# Shaping a minibinder against a bacterial cupin

An arginine projected from a strand of the target, a bacterial cupin type-2 domain-containing protein, with a tyrosine beside it, a second arginine in the adjoining loop, and glycine-bearing loops nearby. Across this site lay two helices of a 72-residue minibinder.

Target sequence: MSTVITYKDIRPFQRGDGVETRLLIGKAVSDTVPFTTGTTVFPAGCSAPMHTHNCDEQVTILEGEAEASIGGNVYNLTKGDTAFAEAGSPHYFRNRGDGRLVILWVYGARDVTRTFVETGETVPHLSAGDQV

Starting binder sequence: NKESPPEQIEIAFKTFVDDVERIKKLSVKLQKQLKEGKLSKEEILKKAEWIRNLIKNAVDVFRYAIYLVRNA

Structure prediction before any mutation:
Amino acid sequence: MSTVITYKDIRPFQRGDGVETRLLIGKAVSDTVPFTTGTTVFPAGCSAPMHTHNCDEQVTILEGEAEASIGGNVYNLTKGDTAFAEAGSPHYFRNRGDGRLVILWVYGARDVTRTFVETGETVPHLSAGDQV
Amino acid sequence: NKESPPEQIEIAFKTFVDDVERIKKLSVKLQKQLKEGKLSKEEILKKAEWIRNLIKNAVDVFRYAIYLVRNA
């Protein structure tokens, strides 16, 4: 168990199209923590499909620019901006720029799922089906 | 509150239109740069991959708009 996560040592989960997710704090680090945190890096022009989660999600932009759809409204976000998606709220984040987009996300649960709106398929977070 | 699907449908189609305009603008720019002959192979591939990604995202948004219409 580690109090500090050294970011450069994290092996990223590959989500397709070069999109990478790095898990920070969650059930792998603590038996009691009630949330899951991490980052996702989107190459230029990449995104994830419209989806929902079983929990609330906060997303903060660390680098680049994002187009976010949340609850049917579209927002343009830059470094430091923070978005909130309630459990069950359809949302996506898309890379608006020609460089990379880095987001920091926080899920309000230890066991997180992703439901793809178009297909209705539900997969565990960072499972094989958790692809862009 | 119960009328959010019509607004979401309109927003999704507008998002798709914006995606198409962005793809067209970037494609025309790349075409001009190719004619000028000043891009390296790596630069061409990076720009082409960027445009490919934008096309994929536009298709995803269009399919979502169709999904919303079907379930309205």
């Amino acid at each position: 168990m580690s109090t500090v996560i050294t970011y450069k040592d994290i092996r990223p989960f590959q989500r397709g199209d070069g999109v990478e997710t790095r898990l920070l704090i969650g059930k792998a680090v603590s038996d009691t923590v009630p949330f899951t945190t991490g980052t996702t890096v989107f190459p230029a022009g990449c995104s994830a499909p419209m989806h929902t989660h079983n929990c609330d999600e906060q997303v903060t932009i660390l680098e680049g620019e994002a187009e976010a759809s949340i609850g049917g409204n579209v927002y343009n976000l830059t470094k430091g901006d923070t978005a909130f998606a309630e459990a069950g709220s359809p949302h996506y984040f898309r890379n608006r720029g020609d460089g990379r987009l880095v987001i920091l996300w926080v899920y309000g649960a230890r066991d997180v799922t992703r439901t793809f709106v178009e297909t209705g398929e539900t997969v565990p977070h960072l499972s094989a089906g958790d692809q862009v | 509150n119960k009328e959010s699907p019509p607004e979401q449908i309109e927003i999704a189609f507008k998002t798709f239109v914006d995606d198409v305009e962005r793809i067209k603008k970037l494609s025309v720019k790349l075409q001009k740069q190719l004619k000028e002959g000043k891009l390296s192979k790596e630069e061409i591939l990076k720009k082409a991959e960027w445009i490919r990604n934008l096309i994929k995202n536009a298709v995803d948004v269009f399919r979502y708009a169709i999904y919303l219409v079907r379930n309205a």

Every structure and outcome here was predicted by computation, and none was tested in the laboratory. Each round mutated the best design so far, called the reference, and was judged against it.

## The two helices and their partners

Round 1 put tyrosine in place of Asp18, producing a predicted loss in binding. Asp18, on the first helix, had made no steady contact with the target, and the variant could not be placed reliably on the site, so the contacts did not explain the loss.

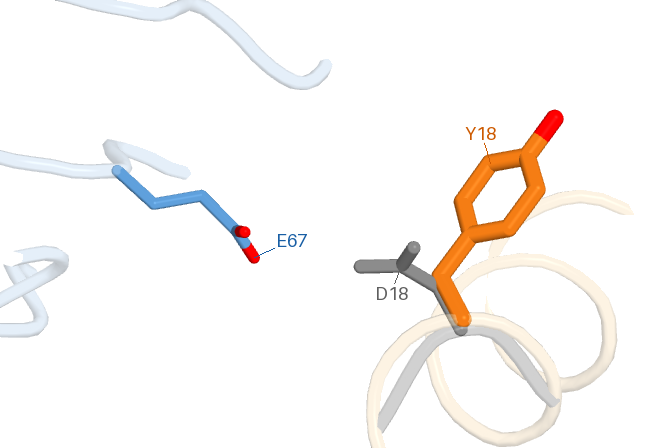
Tyrosine (orange) in place of Asp18 (gray) near target Glu67 (blue), with the variant laid onto the reference pose. Throughout, dashed lines are the polar contacts of just the one model drawn; only those that persist from model to model count as bonds in the text.

In round 2, the variant with proline in place of Arg22, arginine in place of Asn57 and valine in place of Arg63 was predicted to bind more weakly. On the second helix, Asn57 had hydrogen-bonded to target Gly45 and Ser47, and Arg63 had formed a salt bridge with target Glu118. No dependable complex emerged, but valine cannot keep that bridge, and proline may have distorted the first helix near target Arg96.

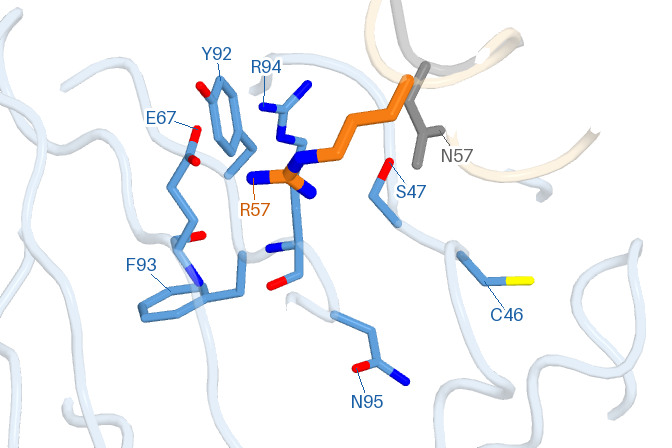
Arginine in place of Asn57, overlaid on the reference pose near target Ser47, Tyr92 and Arg94.

For round 3, the model suggested that tyrosine in place of Asp18, with methionine in place of both Val61 and Arg63, left affinity lower than before. Val61, on the second helix, had rested against target Tyr92. The new arrangement was uncertain, and although methionine cannot pair its way back into the salt bridge with target Glu118, the tyrosine had already been unfavorable alone.

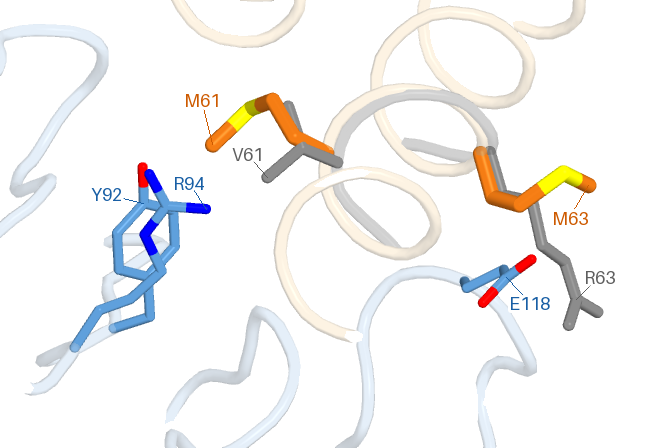
Methionines in place of Val61 and Arg63, overlaid on the reference pose near target Tyr92, Arg94 and Glu118.

Round 4 combined tyrosine in place of Gln8, lysine in place of Asp18 and leucine in place of Trp50, which weakened the predicted interaction. Gln8, on the first helix, had touched target Gly72, while Trp50, on the second, had covered target Ala44, Gly97 and Asp98. Small residues leave backbone exposed for a flat ring to lie on. Leucine may have covered it less well, though the variant's position was unresolved.

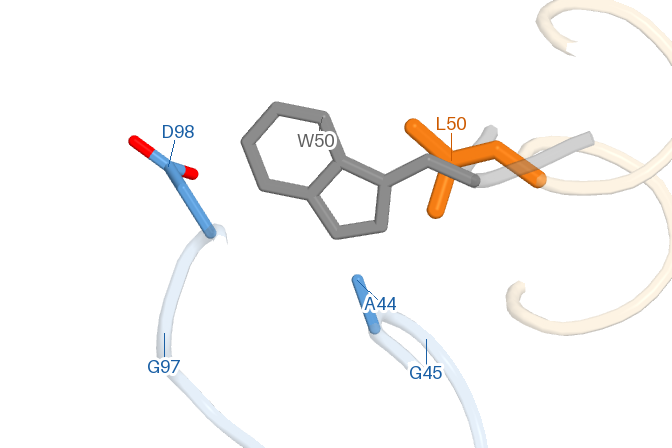
Leucine in place of Trp50 beside target Ala44, Gly45, Gly97 and Asp98.

Introduced into the reference in round 5, asparagine in place of Gln8, glutamate in place of Asp19 and lysine in place of Arg63 produced a loss in computed binding. Asp19 had linked the first helix to target Arg94 through a salt bridge. Every charge was preserved, so side-chain length or shape probably mattered, but there was no trustworthy structure to show where.

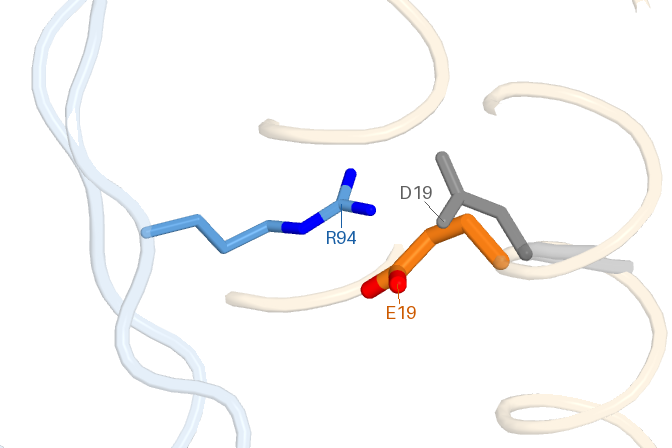
Glutamate in place of Asp19 beside target Arg94.

All told, the round 6 variant, with asparagine in place of Gln8, leucine in place of Ile11 and methionine in place of Trp50, was expected to bind more weakly. Gln8 and Ile11 had both leaned on target Gly72 from the first helix. The binder found no settled placement, and removing the ring at position 50 was again a plausible but unisolated cause.

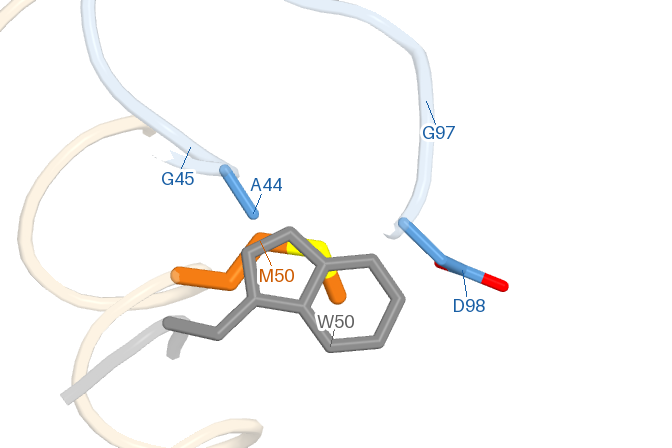
Methionine in place of Trp50 beside target Ala44, Gly45, Gly97 and Asp98.

## The amino-terminal loop and the middle of the site

In round 7, the model suggested that proline in place of Glu3 left affinity higher than before. The glutamate, in the binder's amino-terminal loop, had no lasting partner, whereas proline nestled against target Gly72 and Asn73. Its ring offers a compact nonpolar surface and restricts the backbone, which may have steadied the loop against the target. This variant became the reference.

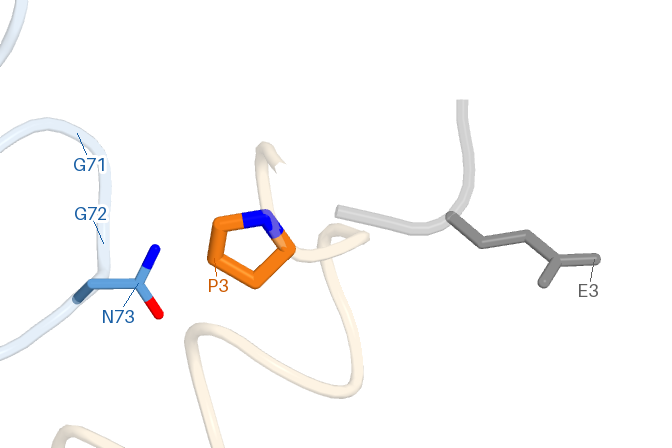
Proline in place of Glu3 near target Gly71, Gly72 and Asn73, with the old binder laid onto the new pose.

Round 8 brought aspartate in place of Asn57, lysine in place of Arg63 and valine in place of Tyr64, and greatly weakened the predicted interaction. Asn57 had hydrogen-bonded to the backbone of target Gly45, and aspartate lacks its donor group. Tyr64, on the second helix, had lain against target Met50 and Val117, which valine might not reach. Both explanations were inferences, since the complex was poorly defined.

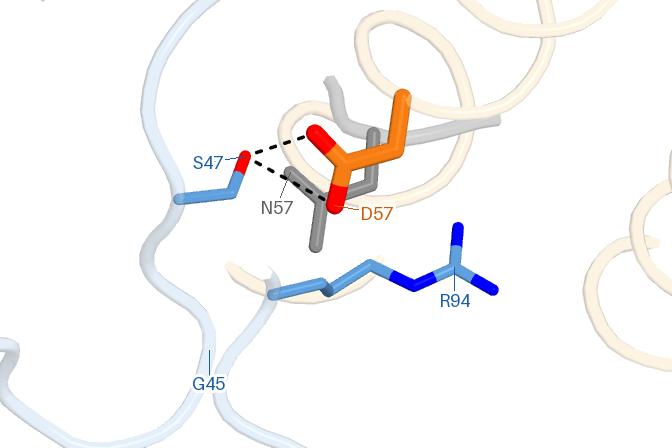
Aspartate in place of Asn57 beside target Gly45, Ser47 and Arg94.

In round 9, lysine in place of Pro3, tyrosine in place of Asn53 and serine in place of Val61 produced a large loss in modelled binding. Asn53, on the second helix, had hydrogen-bonded to the backbone of target Ala44 and fitted against Gly45 and Cys46. With no reliable placement, crowding by tyrosine and loss of the helpful proline both remained candidates. Val61 had only grazed the target in this reference.

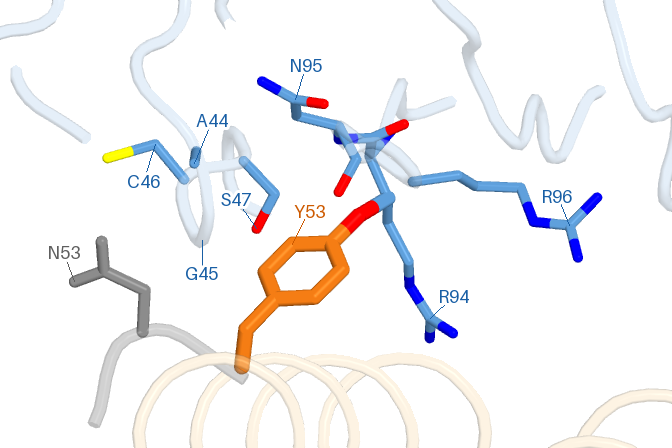
Tyrosine in place of Asn53 near target Ala44, Gly45, Cys46 and Arg94.

The round 10 variant, with tyrosine in place of Arg22, was predicted to bind far more weakly. Arg22 had hydrogen-bonded to the backbone of target Arg96. The new geometry was uncertain, but a bulky, rigid ring may have fitted poorly where a flexible chain had been.

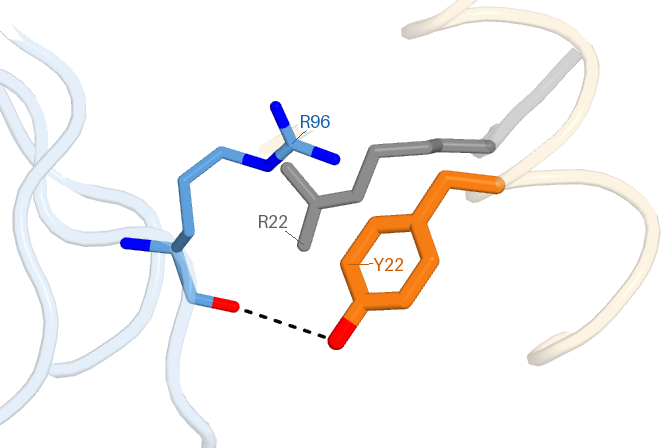
Tyrosine in place of Arg22 beside target Arg96.

For round 11, the model suggested that tyrosine in place of Trp50, glycine in place of Asn57 and lysine in place of Arg63 left affinity much higher than before. Tyr50 kept contact with target Ala44 and Asp98, added Gly45, Arg96 and Gly97, and hydrogen-bonded to the Arg96 backbone. Gly57 gave up the asparagine's hydrogen bonds, while Lys63 kept the bridge to target Glu118.

Elsewhere, binder Ile11 met target Val74, binder Asp19 paired with target Arg96, and binder Val61 settled on target Tyr92. Removing the side chain at position 57 may have let the helices sit closer, although no single mutation could be credited. All three were carried forward.

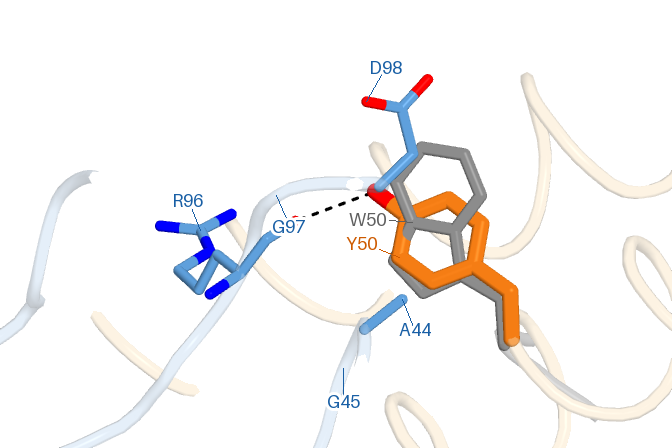
Tyrosine in place of Trp50 beside target Ala44, Gly45, Arg96, Gly97 and Asp98.

## The flanks of the interface and the strand surface

Round 12 put threonine in place of Lys2, serine in place of Pro3 and tyrosine in place of Thr15, sharply weakening the computed interaction. Ser3 traded proline's packing for hydrogen bonds to target Gly71 and Asn73, while position 2 stayed marginal. On the first helix, Tyr15 reached target Val74 as Ile11 lost it. The new hydrogen bonds, which must compete with water, perhaps failed to repay the lost packing.

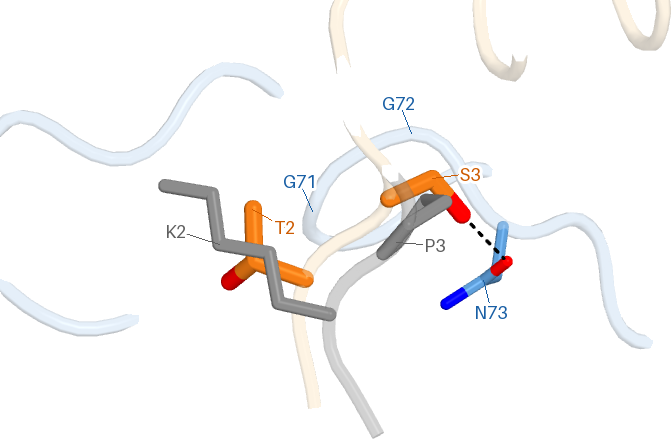
Serine in place of Pro3 and threonine in place of Lys2 near target Gly71, Gly72 and Asn73.

Introduced in round 13, isoleucine in place of Tyr67 produced essentially no net change in predicted binding and was not kept. Either side chain lay against target Val117 from the second helix. Isoleucine also touched target Glu118, while binder Asp60 lost contact with target Pro49. A nonpolar surface seemed sufficient here, with or without a ring.

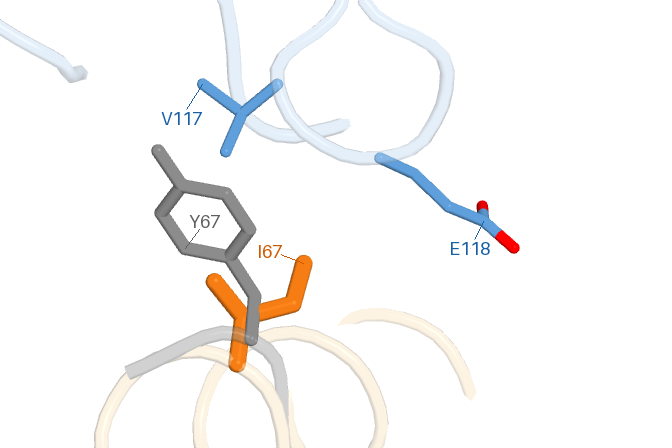
Isoleucine in place of Tyr67 beside target Val117 and Glu118.

All told, the round 14 variant, with glutamate in place of Gly57, histidine in place of Lys63 and phenylalanine in place of Tyr64, was expected to bind far more weakly. No clear binding arrangement emerged. Glutamate may have crowded target Ser47 and Arg94, which glycine had just brushed, and mostly neutral histidine would pair less well with target Glu118. The effect of losing the Tyr64 hydroxyl could not be separated.

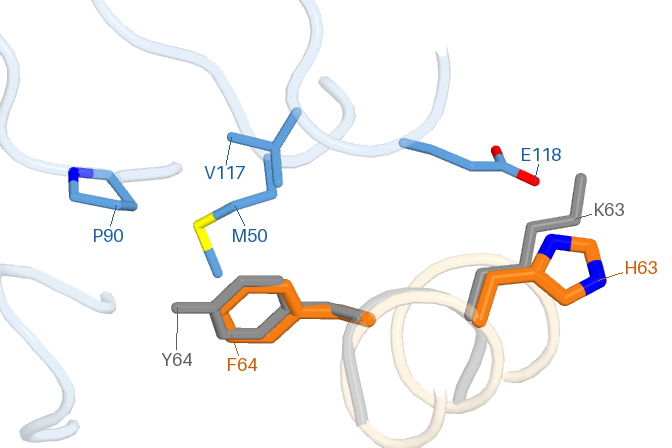
Phenylalanine in place of Tyr64 and histidine in place of Lys63, overlaid on the reference pose near target Met50, Pro90, Val117 and Glu118.

In round 15, the model suggested that histidine in place of Thr15, phenylalanine in place of Arg22 and arginine in place of Gly57 left affinity much lower. Thr15 had skimmed target Glu67, Val74, Tyr92 and Arg94. The variant could not be positioned with confidence, but it again put a ring at position 22, and it added bulk and positive charge near target Arg94, any of which could have hurt.

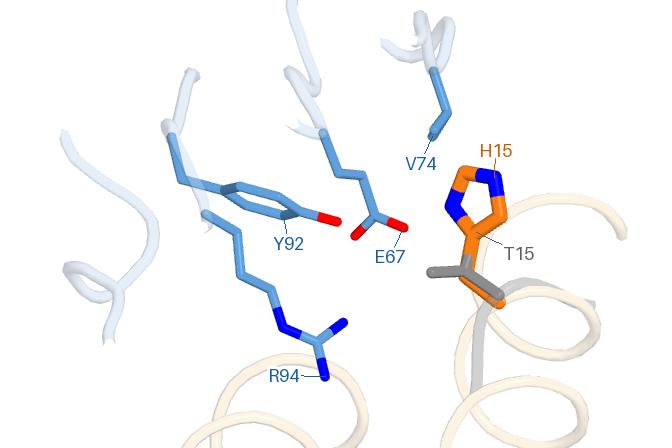
Histidine in place of Thr15, overlaid on the reference pose near target Glu67, Val74, Tyr92 and Arg94.

## Around the target's two arginines

Round 16 combined methionine in place of Ile11, glutamate in place of Leu54 and histidine in place of Lys63, greatly weakening the predicted interaction. Leu54, on the second helix, had pressed against target Gly45 and Arg96, whereas glutamate formed salt bridges with target Arg94 and Arg96. Stripping water from that charge may have cost more than the bridges returned. Meanwhile, Met11 met target Asn73 instead of Val74, His63 held target Glu118 by a hydrogen bond instead of a salt bridge, and binder Tyr64 lost target Val117.

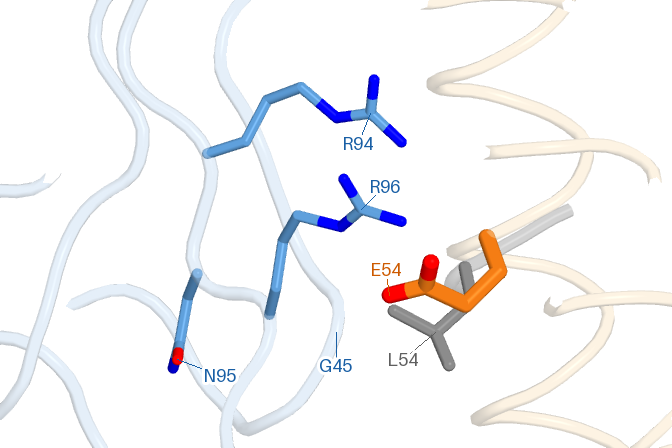
Glutamate in place of Leu54 beside target Gly45, Arg94, Asn95 and Arg96.

In round 17, alanine in place of Leu54, threonine in place of Ile55 and serine in place of Val61 produced a loss in modelled binding. Alanine scarcely reached target Gly45, and serine exchanged packing against target Tyr92 and Arg94 for a hydrogen bond to Arg94. Position 55 had no steady partner either way. Binder Ile11 and Tyr50 also lost contacts, so reduced packing was a likely cause.

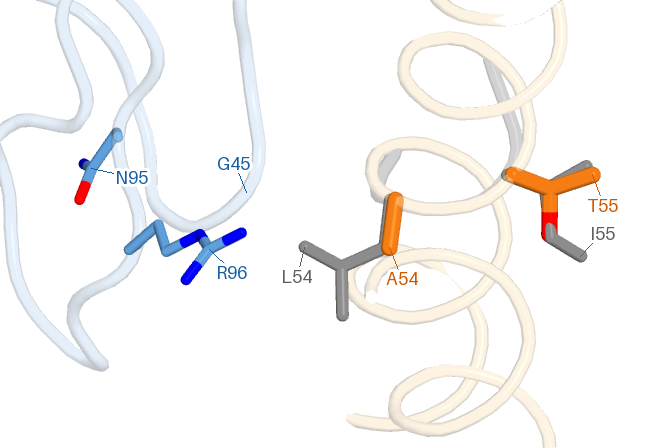
Alanine in place of Leu54 and threonine in place of Ile55, with target Gly45, Asn95 and Arg96.

The round 18 variant, with tryptophan in place of Tyr50, threonine in place of Val61 and lysine in place of Arg70, was predicted to bind about as well as the reference. Trp50 added a hydrogen bond to the backbone of target Gly97 but no longer covered Gly45 or Arg96. Thr61 swapped packing for a hydrogen bond to target Arg94, and position 70, late in the second helix, stayed unengaged. Gains and losses may have cancelled, and the reference stood.

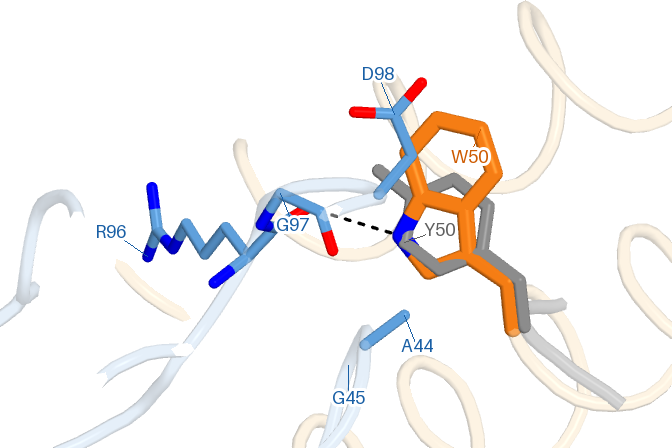
Tryptophan in place of Tyr50 beside target Ala44, Gly45, Arg96, Gly97 and Asp98.

For round 19, the model suggested that leucine in place of Arg22, tryptophan in place of Tyr50 and asparagine in place of Asp60 left affinity higher than before. Arg22 had hydrogen-bonded to the backbone of target Arg96 but brought two positive charges together, whereas leucine simply rested against that arginine. Trp50 bonded to the backbone of target Arg96 and Gly97, and Asn60 kept the second helix's contact with target Pro49.

The backbones of binder Asp18 and Leu54 also gained hydrogen bonds to target Arg96 and Arg94, respectively. Relief of repulsion was a plausible contributor, though it was not isolated. All three mutations were kept.

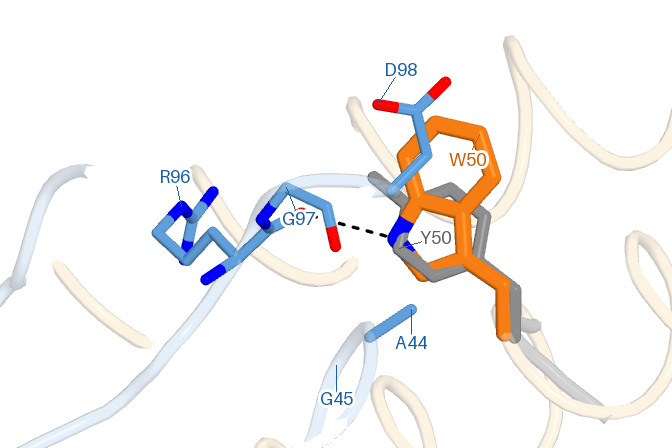
Tryptophan in place of Tyr50 in this variant, with target Ala44, Gly45, Arg96, Gly97 and Asp98.

## The interface as a whole

The round 19 variant was the best overall, predicted to bind far better than the start, from which it differed by Pro3, Leu22, Gly57, Asn60 and Lys63.

Final binder sequence: NKPSPPEQIEIAFKTFVDDVELIKKLSVKLQKQLKEGKLSKEEILKKAEWIRNLIKGAVNVFKYAIYLVRNA

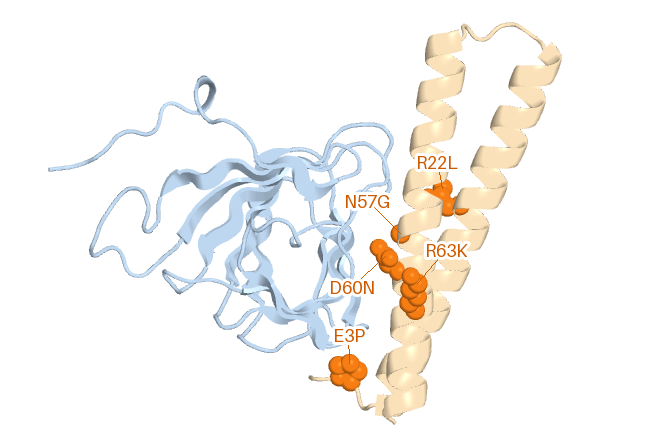
The final complex, with the target pale blue, the binder pale orange and the side chains that differ from the start as orange spheres.

At the center, the predictions favored a binder that met target Arg94 and Arg96 with aspartate at position 19 and nonpolar packing from leucines at 22 and 54. They favored tryptophan or tyrosine at 50 over target Ala44 and Gly97, asparagine at 53 against the target backbone, glycine at 57, and valine at 61 on target Tyr92. At the edges, the preferred design set Pro3 on target Gly72 and Asn73, Ile11 on target Val74, Arg52 and Lys56 against target Asp17, and Lys63 beside target Glu118. Its Tyr64 and Tyr67 covered target Val117, with isoleucine serving about equally at 67.

The predictions disfavored tyrosine at binder positions 18 and 22. Less certainly, because the mutations came in groups, they also disfavored losing the proline at 3 or the ring at 50, shrinking or charging position 54, and placing a large or charged side chain at 57. Extra salt bridges and hydrogen bonds did not improve predicted binding in variants that gave up nonpolar packing at positions 3, 54 or 61 to make them.